The target is the UPF0102 protein EIZ39_02500 from Bacillota.

Target sequence: MSSVQRGRYGEDTAVRFLQDRDYLILDRNVRLLRYEVDVVAQKDNTIIFIEIKARTNEGFGKGVEYVTVAKQKKLIRTACLYLKQHSLEHYLIRFDVISITLDSTNGTAKKIEHYINAFEVG

Starting nanobody, numbered sequentially along the chain: DVQLVESGGGLVNPGGSLRLSCAASGRTFSRKLMGWFRQAPGKEREFVVAIMPGGTKLDAVSLEGRFTISRDNAKNTVYLQINSLRPEDTAVYYCASMREINLSKYDKPSAYDYWGQGTLVTVSS

Predicted complex (target, then binder):
């Protein structure tokens, strides 16, 4: 499975996972301010900006990796612009990470971890 | 597999109002972004307004709030209320929907996968 195919499979897997949990998918692969948000979703009064990480390595524990302060600032600016462009300023904002561990032999999802509020706005 | 059928078009005097309806088939209507477009003679299809599943409205700025969208999920129906009609509002009006929501392109016809046949609105001059 190519890196492009793994990325697409990971994104599709994450989207199905979210839809099964009553998230409404609003957008994918949003490019703003030279930054890309993998998935934008809504649940209740919250717009969630989601980064998807798909990997085949089982040697690591949990799939959550820290997000640098610089990246956090860029994501917050990107999220605010997105909300303004779509008249969604009245919604709450949340940033999540979905980590997908792929089976190294067949490339299918072995484990899916959803890290809600992976970093705080502030 | 969504079928959309518009109704409510007709001839109307300037300053009048019309309410268009769009009946949708399908089990997932309540989760769909629904939009209205129009096409005047000799012009490209133009975005009018859209409504998200939760009711948030996405307006065309240039239409000055004369067009109001609403939805009734129990009846699988979306409505377009057109007020203060002008001759330049004469067009075929289309109901449309996306297979998957793409909010970045809510105002682009190319982002919509399902279209009705259209209903003609004629405003007398």
């Amino acid at each position: 499975m190519s890196s492009v195919q793994r990325g697409r499979y990971g994104e599709d897997t994450a989207v199905r996972f979210l839809q099964d949990r009553d998230y409404l998918i609003l957008d994918r692969n949003v490019r703003l301010l030279r930054y890309e948000v993998d998935v934008v979703a809504q649940k209740d009064n919250t717009i969630i900006f989601i980064e998807i990480k798909a990997r085949t390595n089982e040697g690591f524990g949990k799939g959550v990796e820290y997000v640098t302060v610089a990246k956090q600032k860029k994501l917050i600016r990107t999220a605010c612009l997105y909300l303004k462009q779509h008249s969604l300023e009245h919604y709450l904002i949340r940033f999540d990470v979905i980590s997908i561990t792929l089976d190294s032999t067949n490339g299918t999802a072995k484990k899916i971890e959803h890290y809600i509020n992976a970093f705080e706005v502030g | 597999d969504v079928q959309l059928v518009e109704s409510g078009g007709g001839l109307v005097n300037p300053g009048g109002s019309l309410r268009l309806s769009c009946a949708a088939s399908g089990r997932t209507f309540s989760r769909k972004l629904m939009g209205w477009f129009r096409q005047a003679p000799g012009k490209e299809r133009e975005f009018v307004v859209a409504i998200m599943p939760g009711g948030t409205k996405l307006d065309a700025v240039s239409l000055e709030g004369r067009f109001t969208i609403s939805r009734d999920n129990a009846k699988n129906t979306v409505y377009l209320q057109i007020n203060s009609l002008r001759p330049e509002d004469t067009a075929v009006y289309y109901c449309a929907s996306m297979r998957e929501i793409n909010l970045s392109k809510y105002d682009k016809p190319s982002a919509y996968d399902y279209w009705g046949q259209g209903t003609l609105v004629t405003v007398s001059s």

All structures and binding outcomes here are computer predictions, not measurements.

Does the binder swap p.Leu103Val enhance predicted binding to the target? No, it reduces it sharply. In CDR3, Leu103 rests against the target's Leu26, Tyr82 and His86, while its backbone hydrogen-bonds to Leu26, Asp27 and His86. The mutant cannot be placed reliably on the target, so we have no new contacts to inspect. Valine branches right beside the backbone, which may be awkward where the main chain does so much bonding.

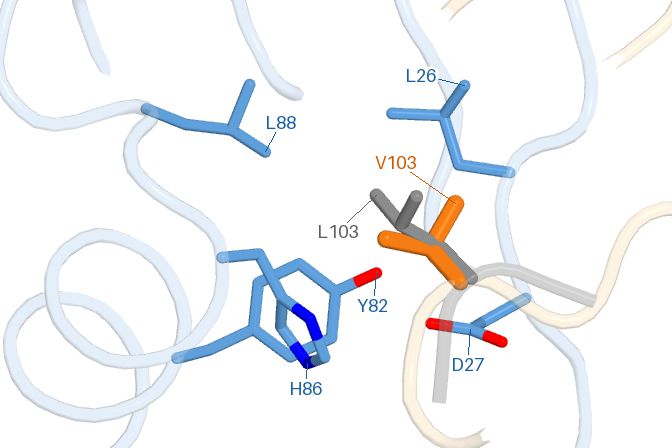
The p.Leu103Val swap, with the old side chain in gray, the new in orange, and target residues Leu26, Asp27, Tyr82 and His86 in blue. Dashes in these pictures mark polar contacts in a single prediction; only those that persist from model to model count as bonds in the text.

Is the p.Thr56Pro mutant a weaker or stronger partner for the target? Stronger, the prediction says, and we keep it. Thr56, in CDR2, only grazes the target loop bearing Ser87, Leu88, His90 and Tyr91, whereas proline settles against Leu88 and Tyr91. Its nonpolar ring plausibly suits those side chains and may also steady CDR2.

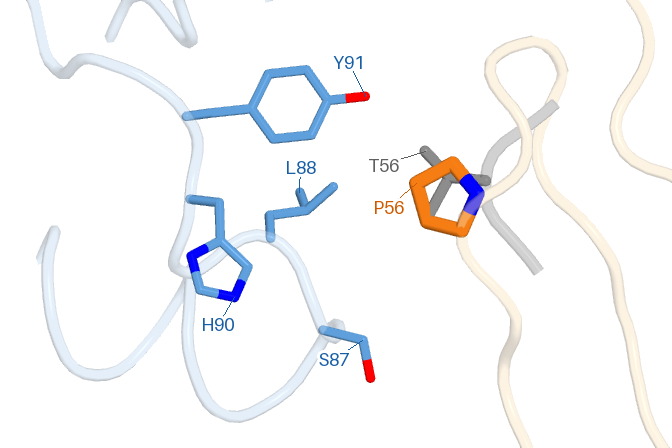
The p.Thr56Pro swap beside target residues Ser87, Leu88, His90 and Tyr91.

Relative to the best design so far, would p.Ser104Ala be expected to raise or lower binding? Lower it, most likely, and by a lot. Ser104 in CDR3 hydrogen-bonds to the target's Asp27 through both backbone and side chain. With alanine, no dependable complex emerges, which suggests that the hydroxyl's bond to this acidic residue is an important anchor.

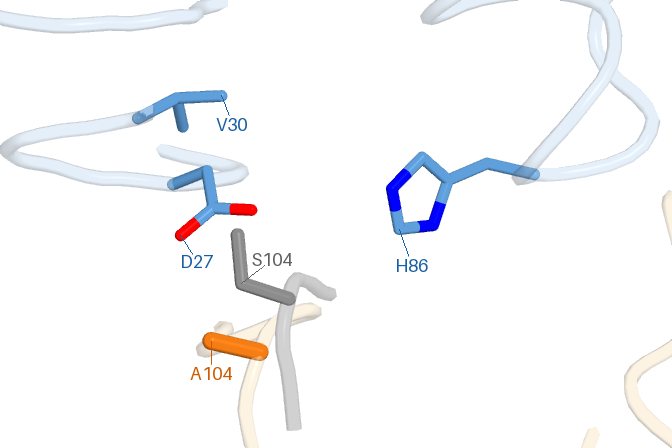
The p.Ser104Ala swap with target residues Asp27, Val30 and His86.

How does p.Leu103Ala compare with the best design so far? It probably matches it in predicted binding. Alanine gives up leucine's packing on the target's Leu26, Tyr82 and His86, but keeps the backbone bonds to Leu26 and His86 and adds one to Asp27. Elsewhere, binder Pro56 gains contact with target Ser87, and binder Met52 loses target Leu88. The backbone may be doing much of the work at position 103, but with nothing gained, leucine stays.

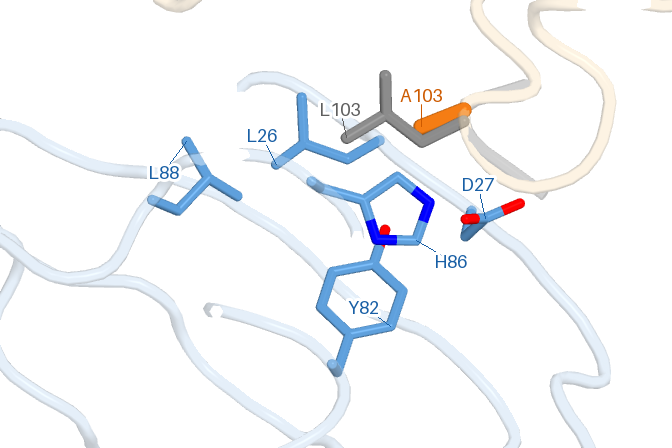
The p.Leu103Ala swap among target residues Leu26, Asp27, Tyr82 and His86.

Is p.Leu103Lys harmful or helpful to predicted binding? Very harmful, apparently. Where leucine offers packing and backbone bonds, the lysine mutant finds no convincing way to sit on the target. A long, charged side chain is probably hard to accommodate among the target's Leu26, Tyr82 and His86.

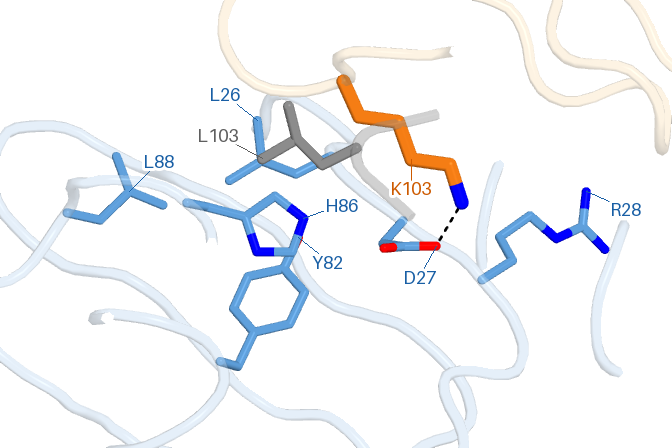
The p.Leu103Lys swap with target residues Leu26, Asp27, Arg28, Tyr82 and His86.

Does p.Met52Leu enhance binding? Yes, it is predicted to, and it joins Pro56 in the best design so far. Methionine at this CDR2 position touches the target's Leu26 and Leu88, while leucine here touches only Leu88. The contacts therefore don't explain the gain, though a less flexible hydrophobic side chain may cost less to hold in place.

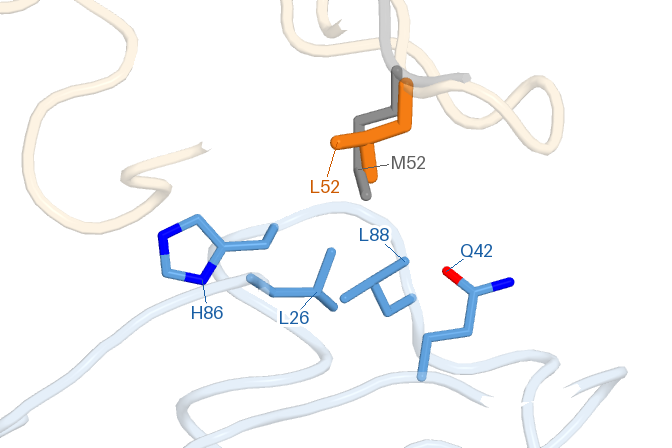
The p.Met52Leu swap near target residues Leu26, Gln42, His86 and Leu88.

Is the p.Leu58Ile mutant a weaker or stronger partner? Weaker, it appears from the prediction. Both isomers lean on the target's His86 from CDR2, so no lost contact accounts for the drop. Perhaps moving the branch closer to the backbone makes the fit less comfortable.

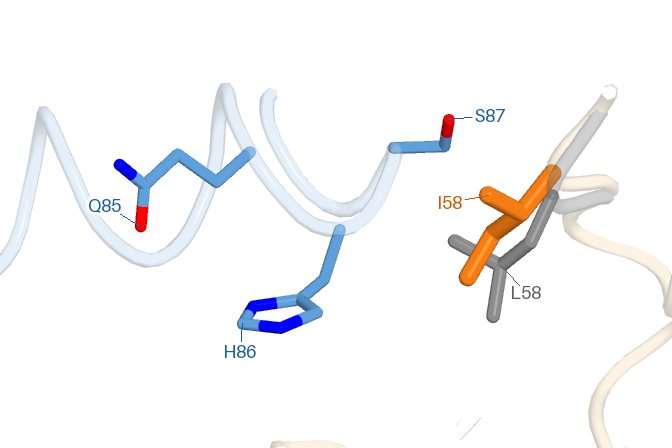
The p.Leu58Ile swap beside target residues Gln85, His86 and Ser87.

Would we expect p.Leu103His to raise or lower binding relative to the best design so far? Lower it greatly, most likely. Leucine lies against the target's Leu26, Tyr82 and His86, but with histidine the binder's placement becomes uncertain. A rigid, polar ring may fit this partly hydrophobic spot poorly and disturb the backbone bonds beside it.

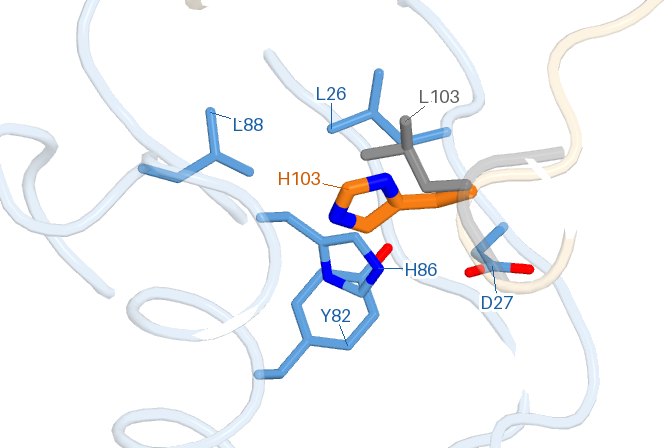
The p.Leu103His mutant laid onto the earlier design's pose, with target residues Leu26, Asp27, Tyr82 and His86.

How does p.Tyr106Arg fare against the best design so far? It probably outperforms it in computed binding, and we carry it forward. Tyrosine in CDR3 simply rests on the target's His86; arginine hydrogen-bonds to His86 and to the backbone of Gln85. Its reach and hydrogen-bond donors seem to suit this end of a target helix. Other contacts shift too: the backbone of binder Leu103 bonds to target Asp27 instead of His86, binder Leu52 leaves target Leu88, and binder Lys57 loses a backbone bond to target Ser87.

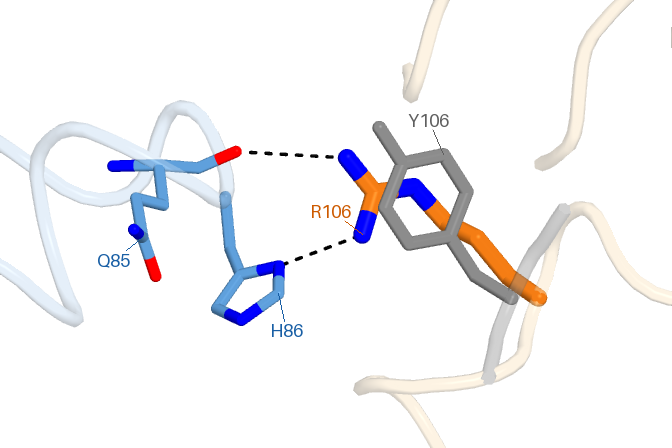
The p.Tyr106Arg swap with target residues Gln85 and His86.

Is p.Leu58Tyr harmful or helpful? Helpful to predicted binding, apparently, so it is kept. Tyrosine preserves leucine's packing against the target's His86 and adds a hydrogen bond to that residue's backbone. The benefit may come from doing both jobs, which the side chains of leucine and isoleucine cannot.

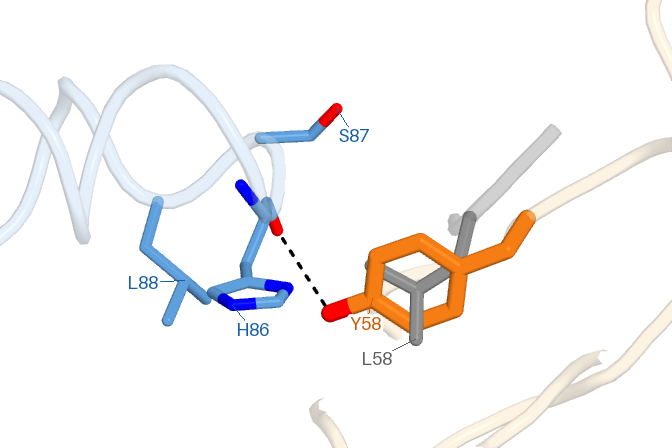
The p.Leu58Tyr swap beside target residues His86, Ser87 and Leu88.

With Tyr58 in the binder, does p.Arg106Tyr enhance predicted binding? No, it reduces it. Arginine's hydrogen bonds to the target's Gln85 and His86 disappear, and the restored tyrosine only brushes His86. A new contact between binder Arg31 and target Leu24 evidently does not compensate, supporting the idea that those bonds matter.

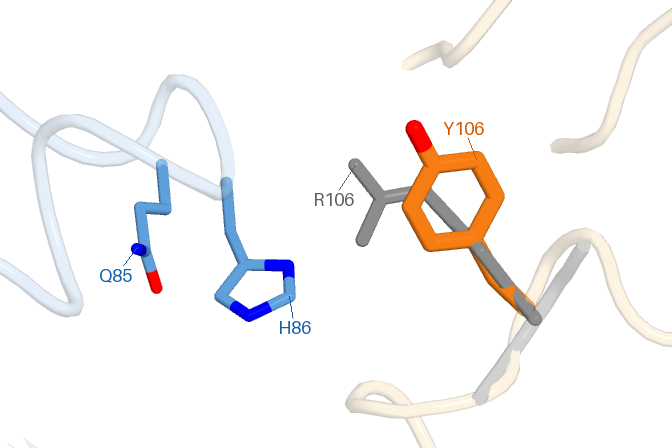
The p.Arg106Tyr swap with target residues Gln85 and His86.

Is the p.Leu103Thr mutant a weaker or stronger partner? Weaker, as modelled. Threonine keeps the backbone bonds to the target's Leu26 and Asp27, still touches His86, and even adds a hydrogen bond to the Leu26 backbone. But it loses leucine's packing on Leu26, and the extra polar bond seems a poor exchange for that nonpolar contact.

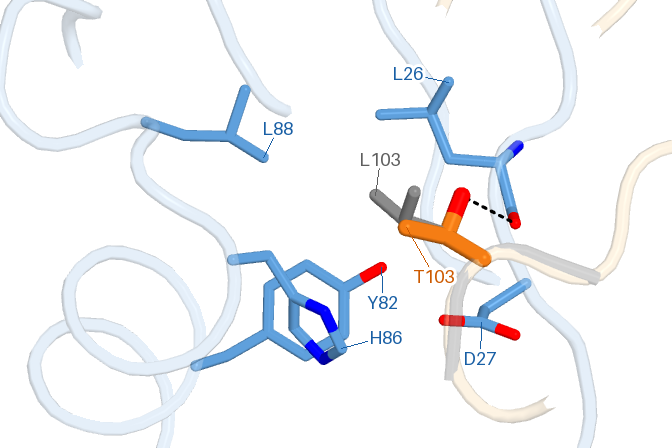
The p.Leu103Thr swap among target residues Leu26, Asp27, Tyr82 and His86.

Relative to the best design so far, would p.Pro53Leu be expected to raise or lower binding? Lower it, most likely. Pro53 in CDR2 sits against the target's Leu24, whereas leucine finds no lasting contact. The salt bridge from binder Glu100 to target Arg28 also goes, so proline may help set how the binder lies along this strand.

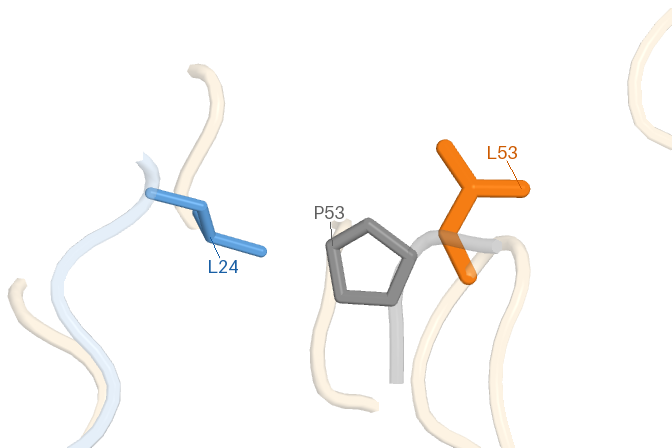
The p.Pro53Leu swap beside target residue Leu24.

How does p.Pro56Thr compare with the best design so far? It probably matches it in predicted binding, and proline stays. Proline now touches only the target's Leu88; threonine touches Ser87 as well, while binder Leu52 and Leu103 both lose their packing on target Leu26. These changes may offset each other, and proline's earlier advantage seems to depend on the surrounding residues.

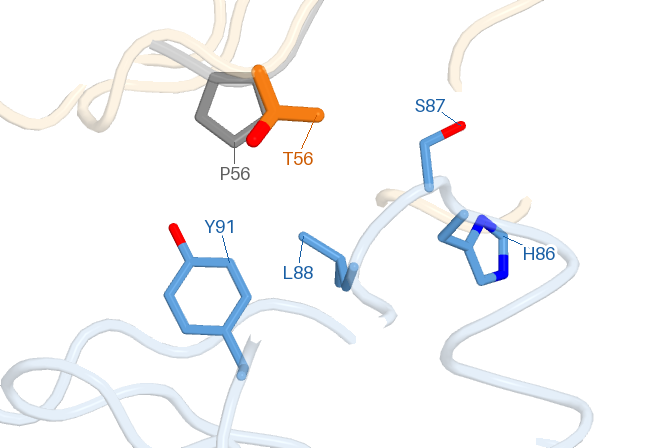
The p.Pro56Thr swap with target residues His86, Ser87, Leu88 and Tyr91.

Is p.Leu103Ala harmful or helpful now that the binder carries Leu52, Tyr58 and Arg106? Harmful to predicted binding, apparently. The backbone bonds to the target's Leu26 and Asp27 survive, but the packing on Leu26 and His86 is gone. Binder Leu52 also loses target Leu26, and binder Arg106 loses its bond to target His86. Binder Tyr58 bonds to the side chain of His86 instead of its backbone, while binder Pro56 and Lys57 pick up target Ser87. A swap tolerated earlier may now be costly because the newer residues rely on leucine to position them.

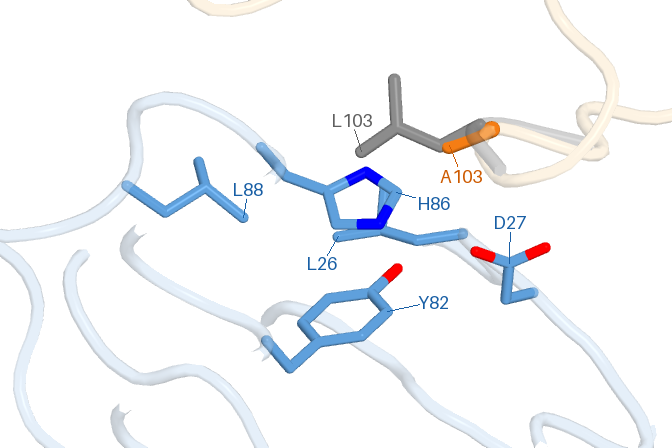
The p.Leu103Ala swap with target residues Leu26, Asp27, Tyr82, His86 and Leu88.

The best design overall is p.Met52Leu + p.Thr56Pro + p.Leu58Tyr + p.Tyr106Arg. It is predicted to bind far better than the starting nanobody, with a confidently modelled interface.

Final sequence: DVQLVESGGGLVNPGGSLRLSCAASGRTFSRKLMGWFRQAPGKEREFVVAILPGGPKYDAVSLEGRFTISRDNAKNTVYLQINSLRPEDTAVYYCASMREINLSKRDKPSAYDYWGQGTLVTVSS

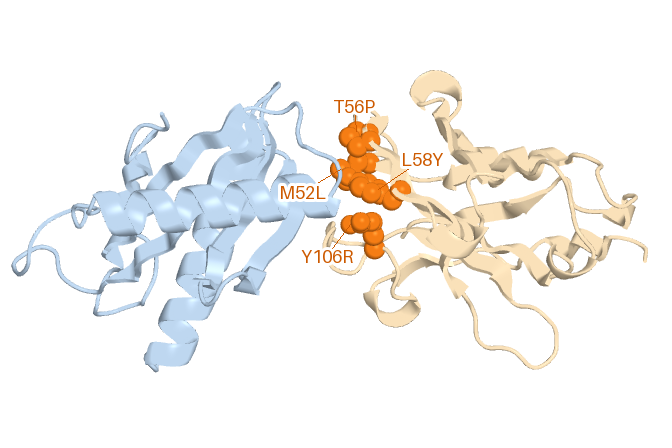
The whole final complex, with the target in pale blue, the binder in pale orange, and side chains that differ from the start as orange spheres.

So what does this target want from a binder? Along its strand from Leu24 to Arg28, the predictions favor nonpolar packing from binder Leu52, Pro53, Ile101 and Leu103, secured by backbone hydrogen bonds from position 103 and a serine at 104 bonding to target Asp27. Binder Glu100 adds a salt bridge to target Arg28, though neither it nor Ile101 is tested by a swap. Around the target's Gln85 and His86, they favor long side chains that can hydrogen-bond, namely tyrosine at 58 and arginine at 106. Proline at 56 covers target Leu88, although threonine does about as well in the final setting.

The predictions argue against removing the binder's hydroxyl at 104, putting leucine at 53 or isoleucine at 58, or returning to tyrosine at 106. At 103 they favor keeping leucine: the charged, polar and beta-branched replacements tried all fare worse, and alanine is tolerated only in an earlier design.